# Substitutions in a minibinder against a MazG catalytic core domain protein

The target is the NTP pyrophosphohydrolase MazG putative catalytic core domain-containing protein from a marine sediment metagenome.

Target sequence: MDGYILQALQDERERQDVKWGANRYLAQETWLTILMEEVGETAKAALEDDPSGYAEELVQVAAVAIAALESHRAGPPSLPRHGEWPECAEQSPPH

Starting binder sequence: SAMLEFAKNPNSSEALIEFLKKEAEDFSYVFKFLGRFNDDKEKVFDSLFELYKTIISAALINEFGYDPKEVEKLFSEMRKYLEKKLLQ

A model of the two together, with the target as the first chain:
Amino acid sequence: MDGYILQALQDERERQDVKWGANRYLAQETWLTILMEEVGETAKAALEDDPSGYAEELVQVAAVAIAALESHRAGPPSLPRHGEWPECAEQSPPH
Amino acid sequence: SAMLEFAKNPNSSEALIEFLKKEAEDFSYVFKFLGRFNDDKEKVFDSLFELYKTIISAALINEFGYDPKEVEKLFSEMRKYLEKKLLQ
């Protein structure tokens, strides 16, 4: 993997973890929703002929995919954890 | 991320509307981009909308506990809006 691309990916992973919290556990469909959002921003950059924005959004797509893979490998927590479980969310079945 | 912003206040109807507006904007960009490569606009629209609806509905229902009937109604309204905007 290109060392420049690897560094950009690591920087984006850190930025997302600072903004949203590290070790996020979310359902597969929630990760797919987030991934589709980044694809939409990538399409926007392509339509606007913005090559640097296109590259930045692709790095974000990759970072989200890695975060989703980490979530999948970790699996659901044994007990709900504060800060990672939306305590303010509507009280619906967790599954 | 629009989903993660929504997750900060998932019981707010204003947050839900804002989230769905951003999802509709993203849909529009993907649809327009695909239109560069495919002249069958109605087929592209139908396929892409079903994909967005399926995944986002599942997230709203399973992660945030929304009533499936309410979600279905919201996407029916979104489809009409996007059809008028993108297909005339």
């Amino acid at each position: 993997m290109d060392g420049y691309i690897l560094q950009a990916l690591q920087d984006e992973r850190e930025r997302q973890d600072v903004k949203w919290g590290a070790n996020r556990y979310l359902a597969q469909e929630t990760w797919l929703t987030i991934l589709m959002e980044e694809v939409g921003e990538t399409a926007k950059a392509a339509l606007e002929d913005d090559p640097s924005g296109y590259a930045e959004e692709l790095v974000q797509v990759a970072a989200v995919a890695i975060a989703a893979l980490e979530s999948h490998r970790a699996g659901p927590p044994s007990l709900p954890r504060h800060g990672e479980w939306p305590e303010c969310a509507e009280q619906s079945p967790p599954h | 991320s629009a989903m993660l912003e929504f997750a900060k206040n998932p019981n707010s109807s204003e947050a839900l509307i804002e989230f769905l507006k951003k999802e509709a904007e993203d849909f529009s960009y993907v649809f327009k981009f695909l239109g560069r490569f495919n002249d069958d606009k109605e087929k592209v629209f139908d396929s892409l909308f079903e994909l967005y609806k399926t995944i986002i509905s599942a997230a709203l229902i399973n992660e945030f506990g929304y009533d499936p009937k309410e979600v279905e109604k919201l996407f029916s309204e979104m489809r009409k809006y996007l059809e008028k905007k993108l297909l005339q």

All structures and binding outcomes described here are computational predictions, and none comes from an experiment.

## Round 1: E63Y

The complex bearing E63Y is predicted to be about as tight as that of the starting design, which remains the baseline. In the binder's third helix, Glu63 hydrogen-bonds to target Thr30 and the backbone of target Ala27. Tyrosine gives up these bonds to rest against Ala27, and binder Asn62 loses its hydrogen bond to target Glu29. The ring's packing may offset the lost polar contacts.

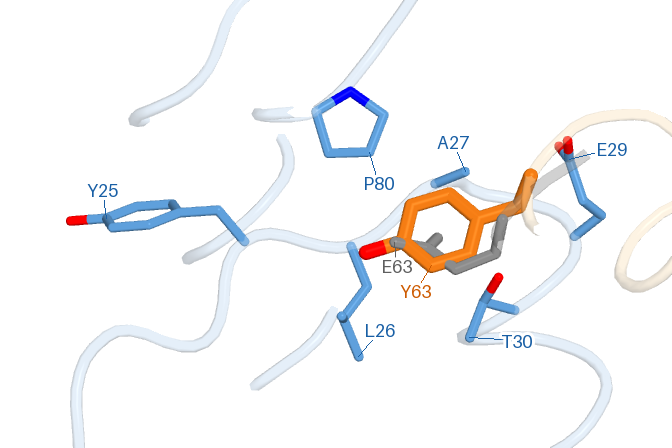
E63Y near target Ala27, Glu29 and Thr30, with the old side chain in gray, the new one in orange and target residues in blue. Throughout, dashed lines are the polar contacts of just the one model drawn; the description keeps to bonds found in a majority of the models.

## Round 2: K32Q

With K32Q, predicted binding holds steady, and the baseline stands. Lysine and glutamine at this position in the binder's second helix both lie against target Leu47. The contact probably relies on the methylene groups they share, with little need for a positive charge.

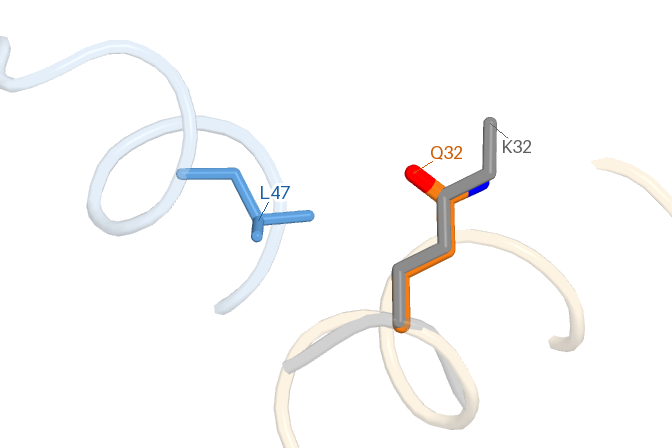
K32Q beside target Leu47.

## Round 3: A59S

Under A59S, modelled binding to the target is better, and the variant becomes the baseline. Ala59, in the binder's third helix, sits against target Glu29 and Thr30. Serine keeps that fit and adds a hydrogen bond to Thr30, while binder Glu63 gains contact with target Leu26. A hydroxyl on a small side chain seems well matched to this polar patch.

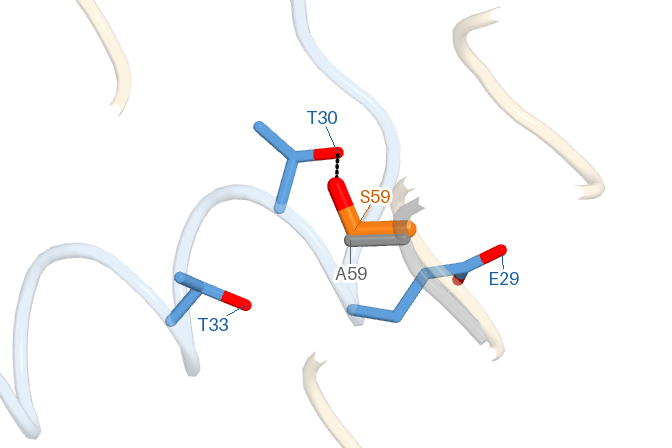
A59S with target Glu29, Thr30 and Thr33.

## Round 4: E23Q/S59A

The predicted outcome of E23Q/S59A is a complex of essentially unchanged stability, so the baseline keeps Glu23 and Ser59. In the binder's second helix, Glu23 lies close to the like-charged target Glu37, whereas neutral glutamine hydrogen-bonds to it. Restoring Ala59 removes both the hydrogen bond and the packing with target Thr30. A gain at one site may cancel a loss at the other.

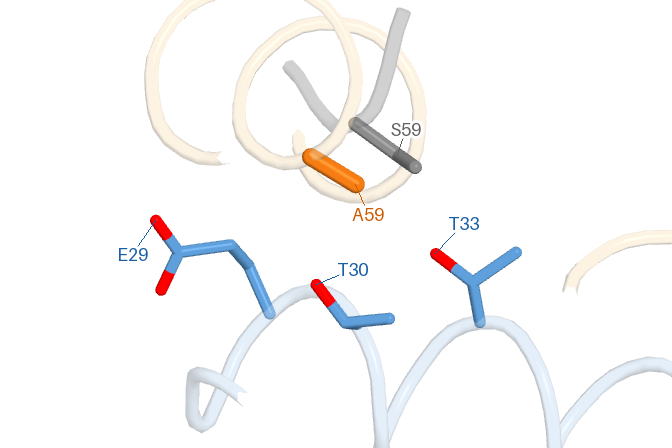
S59A with target Glu29, Thr30 and Thr33.

## Round 5: I56D/A58R

For the I56D/A58R variant, predicted affinity falls sharply relative to the baseline, and the pair is discarded. Both positions are in the binder's third helix. Ile56 packs against target Met36, while aspartate leaves it to hydrogen-bond with target Thr33. Arg58 touches target Glu29, as alanine does, without forming a salt bridge. Binder Glu23 and Phe33 also lose their packing with target Glu37 and Leu47, respectively. Placing a charge at a hydrophobic contact is a plausible cause, but the two substitutions cannot be judged separately.

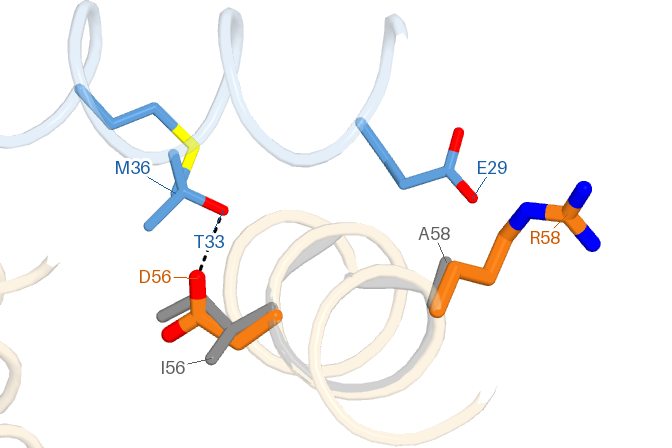
I56D/A58R with target Glu29, Thr33 and Met36.

## Round 6: V30T

The complex bearing V30T is predicted to be no tighter or looser than the baseline, which is retained. Val30, in the binder's second helix, packs against target Val39. Threonine, similar in shape but more polar, only grazes target Val39, Gly40 and Ala43. New contacts elsewhere, binder Lys8 with target Trp20 and binder Leu51 with target Met36, may make up the difference.

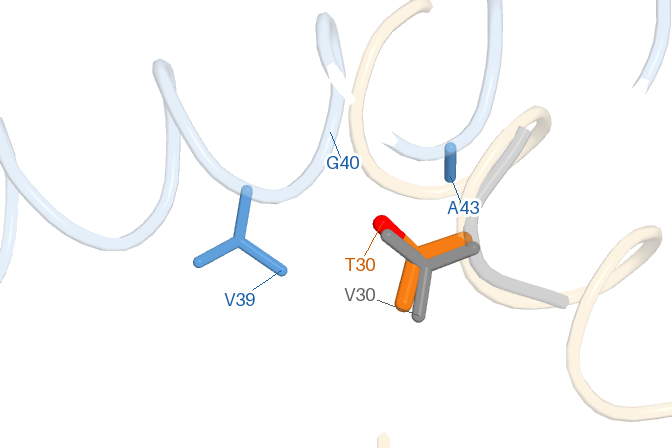
V30T near target Val39, Gly40 and Ala43.

## Round 7: D26Y

With D26Y, predicted binding improves, and the substitution joins Ser59 in the baseline. Asp26, in the binder's second helix, touches target Gly40 and holds its negative charge near target Glu41. Tyrosine removes that pairing and spreads across Glu37, Gly40 and Glu41. Glycine's lack of a side chain leaves room for a ring, so broader packing and reduced repulsion may both contribute. In the binder's first helix, Lys8 replaces Glu5 as a partner of target Trp20.

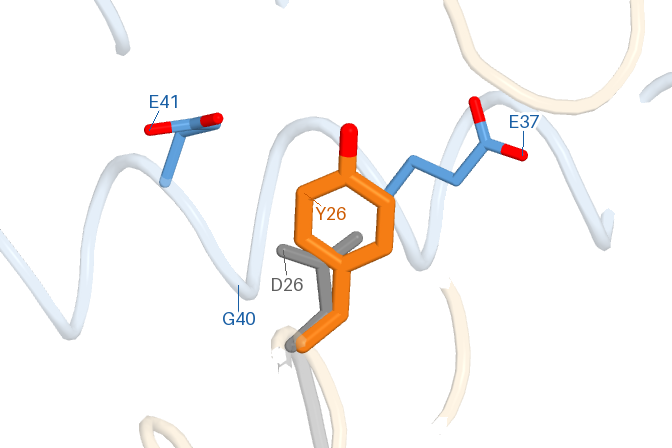
D26Y with target Glu37, Gly40 and Glu41.

## Round 8: E50Q

Under E50Q, computed binding is unaffected, and the baseline keeps Glu50. Neither side chain at this position in the binder's third helix makes lasting contact with the target, which probably explains why removing the charge matters little.

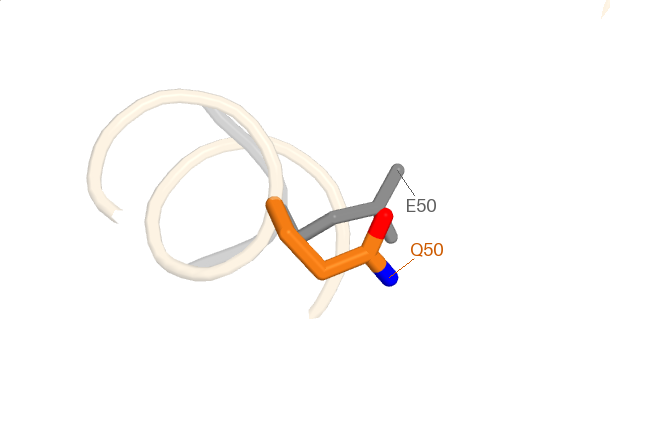
E50Q, with no target residue close enough to be drawn.

## Round 9: L4I

L4I is predicted to destabilize the complex and is not carried forward. Both isomers at this position in the binder's first helix contact target Trp20 and Ile34. With isoleucine, however, binder Lys8 loses contact with Trp20 and binder Ser1 gains it. Branching closer to the backbone may alter how the helix sits against the indole ring.

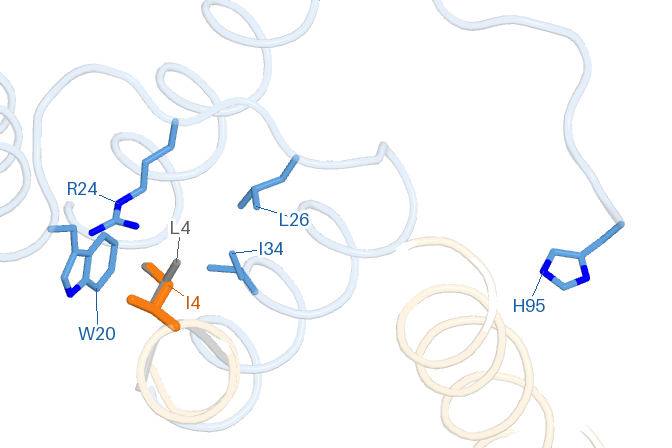
L4I with target Trp20, Arg24, Leu26 and Ile34.

## Round 10: E23Q/Y26H

For the E23Q/Y26H variant, predicted affinity stays level, and the baseline is unchanged. Binder Gln23 again replaces a like-charge pairing with a hydrogen bond to target Glu37. Binder His26 covers the same target residues as tyrosine, Glu37, Gly40 and Glu41, and adds a hydrogen bond to Glu41. Either ring appears acceptable, at least with Gln23 accompanying histidine, but the added bonds bring no evident net benefit.

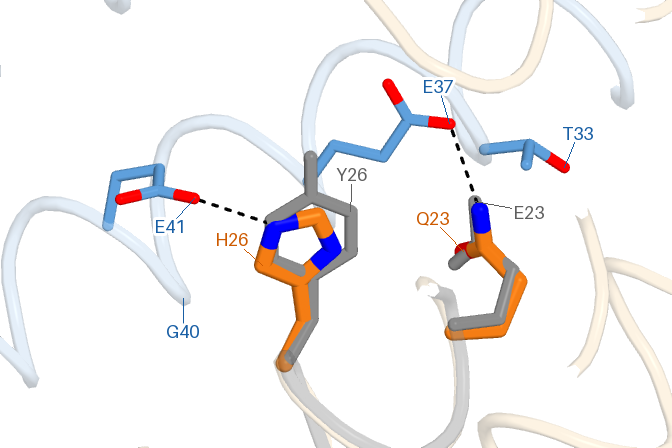
E23Q/Y26H with target Glu37, Gly40 and Glu41.

## Round 11: S1W/A2H

The complex bearing S1W/A2H is predicted to be much looser than the baseline, and neither substitution is kept. At the binder's N-terminus, Ser1 hydrogen-bonds to target Glu37. Tryptophan bonds to Glu38 instead and reaches target Gln16, Trp20, Trp31, Ile34 and Val64. His2 preserves alanine's backbone hydrogen bond to Glu37.

Elsewhere, binder Leu4 and Tyr26 gain contacts, but binder Lys8, Glu23 and Phe33 lose their packing with target Trp20, Glu37 and Ala43, respectively. The added bulk may shift the binder as a whole, though neither substitution can be singled out.

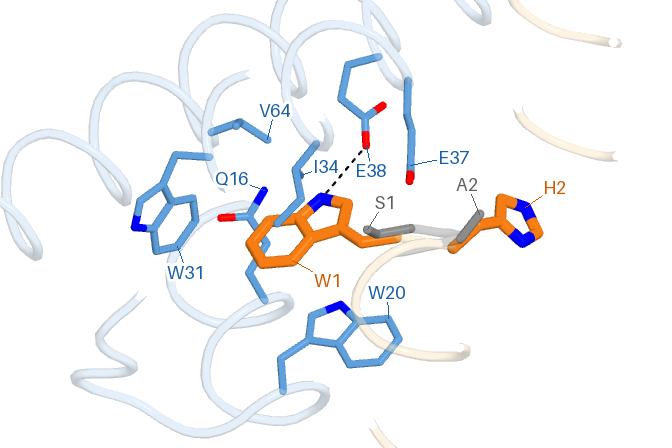
S1W/A2H among target Gln16, Trp20, Trp31, Ile34, Glu37, Glu38 and Val64.

## Round 12: A2G

With A2G, modelled binding holds steady, and Ala2 stays in the baseline. This residue begins the binder's first helix and hydrogen-bonds to target Glu37 through its backbone. Glycine makes the same bond, suggesting that the methyl group is dispensable.

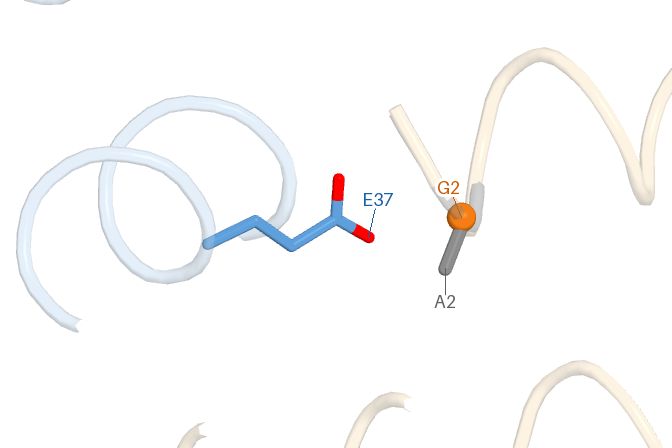
A2G beside target Glu37.

## Round 13: Y29R

Under Y29R, predicted binding is worse, so the baseline retains tyrosine. Tyr29, in the binder's second helix, packs against target Lys44 and Leu47. Arginine keeps Lys44, touches Gly40 and forms a salt bridge with Glu41, but abandons Leu47. The ion pair apparently fails to repay the lost aromatic packing, perhaps because charged groups are costly to withdraw from water.

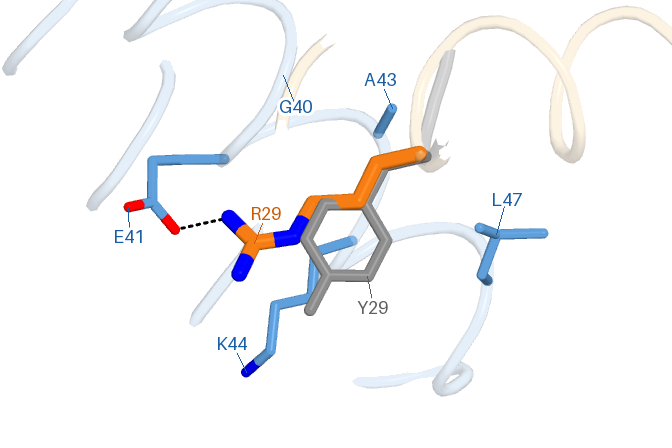
Y29R with target Gly40, Glu41, Lys44 and Leu47.

## Round 14: M3Y

M3Y is predicted to destabilize the complex severely and is set aside. Met3, in the binder's first helix, fits against target Thr30, Thr33 and Ile34, with its backbone bonded to Glu37. Tyrosine retains these partners, but the surroundings rearrange. Binder Lys8, Phe19 and Ser59 lose packing with target Trp20, Thr33 and Thr30, respectively, while binder Glu5, Tyr29 and Ile55 gain contacts. A rigid ring probably fits poorly in a space to which flexible methionine can adapt.

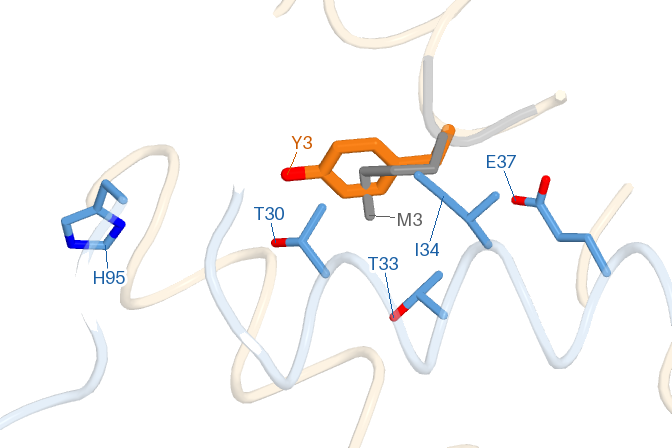
M3Y with target Thr30, Thr33, Ile34 and Glu37.

## Round 15: A2R

For the A2R variant, predicted affinity falls, and the baseline stands. Binder Arg2 keeps the backbone hydrogen bond to target Glu37 but forms no salt bridge with it. Binder Phe19 loses target Thr33, and binder Glu5 regains target Trp20. These contacts do not clearly explain the decline, although the results with glycine and histidine are compatible with a preference for small residues here.

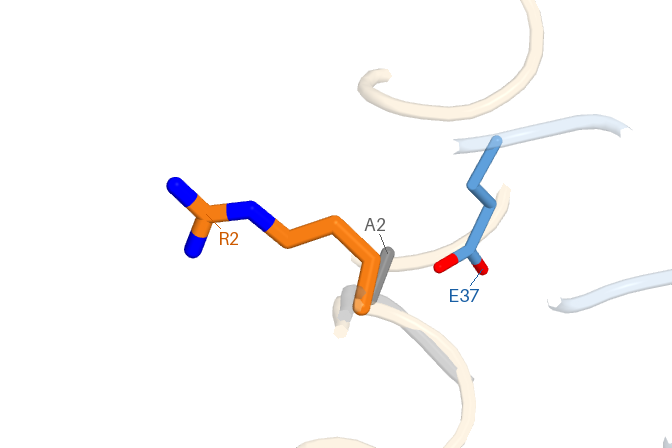
A2R beside target Glu37.

## Round 16: K8R/Y66V

The complex bearing K8R/Y66V is predicted to be tighter than the baseline, and both substitutions are carried forward. In the binder's first helix, Arg8 packs against target Trp20, as lysine does, and adds a hydrogen bond to the backbone of target Lys19. Binder position 66, in a loop, has no persistent target contact as either tyrosine or valine. Binder Phe19 loses contact with target Thr33. The arginine's new bond is the more visible explanation, but an indirect effect of Val66 cannot be excluded.

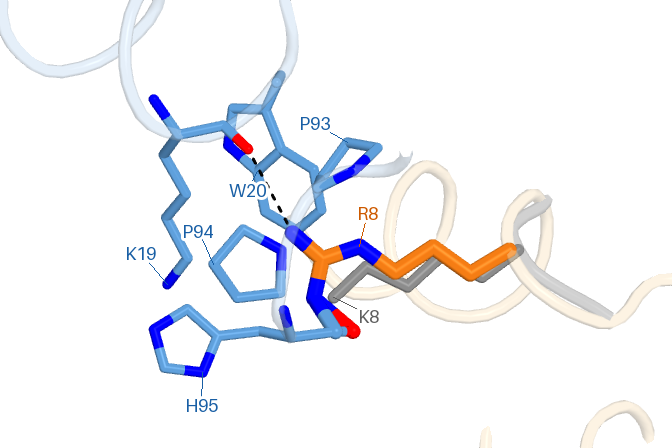
K8R with target Lys19 and Trp20.

## The resulting design

The best design overall carries K8R/D26Y/A59S/Y66V. It is predicted to bind far better than the starting design, and its interface is modelled with confidence.

Final binder sequence: SAMLEFARNPNSSEALIEFLKKEAEYFSYVFKFLGRFNDDKEKVFDSLFELYKTIISASLINEFGVDPKEVEKLFSEMRKYLEKKLLQ

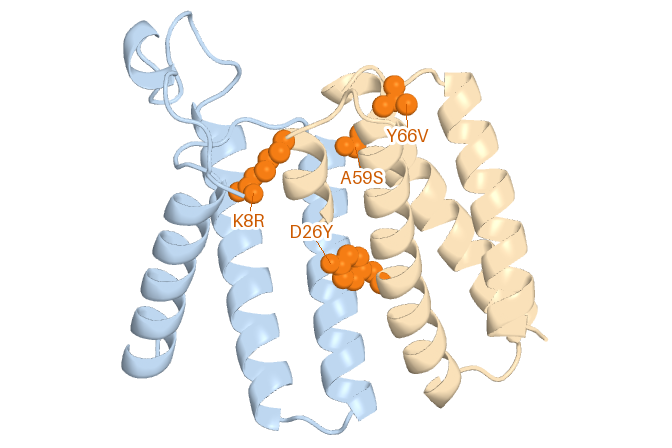
The whole final complex, with the target in pale blue, the binder in pale orange and the side chains that differ from the start as orange spheres.

## What the target wants from a binder

The predictions favor well-fitted hydrophobic side chains across the binder's three helices. In the first, flexible Met3 suits target Thr30, Thr33 and Ile34, and Leu4 suits Trp20 and Ile34. In the second, Tyr29 and Phe33 cover the region around target Leu47, and an uncharged ring at position 26 lies over Gly40. In the third, Tyr52, Ile55 and Ile56 gather around target Met36, although none is tested alone.

The favored polar contacts accompany this packing. Binder Ser59 bonds to target Thr30, and Arg8, adopted together with Val66, bonds to the Lys19 backbone while resting on Trp20. A small residue at position 2 suffices for the binder's N-terminal backbone to meet target Glu37.

The predictions disfavor an acid at position 26, a rigid ring at 3, isoleucine at 4, and arginine at 2 or 29. They also argue against the bulky pair at positions 1 and 2 and the charged pair at 56 and 58. Above all, they favor preserving the existing fit over trading it for an extra hydrogen bond or salt bridge.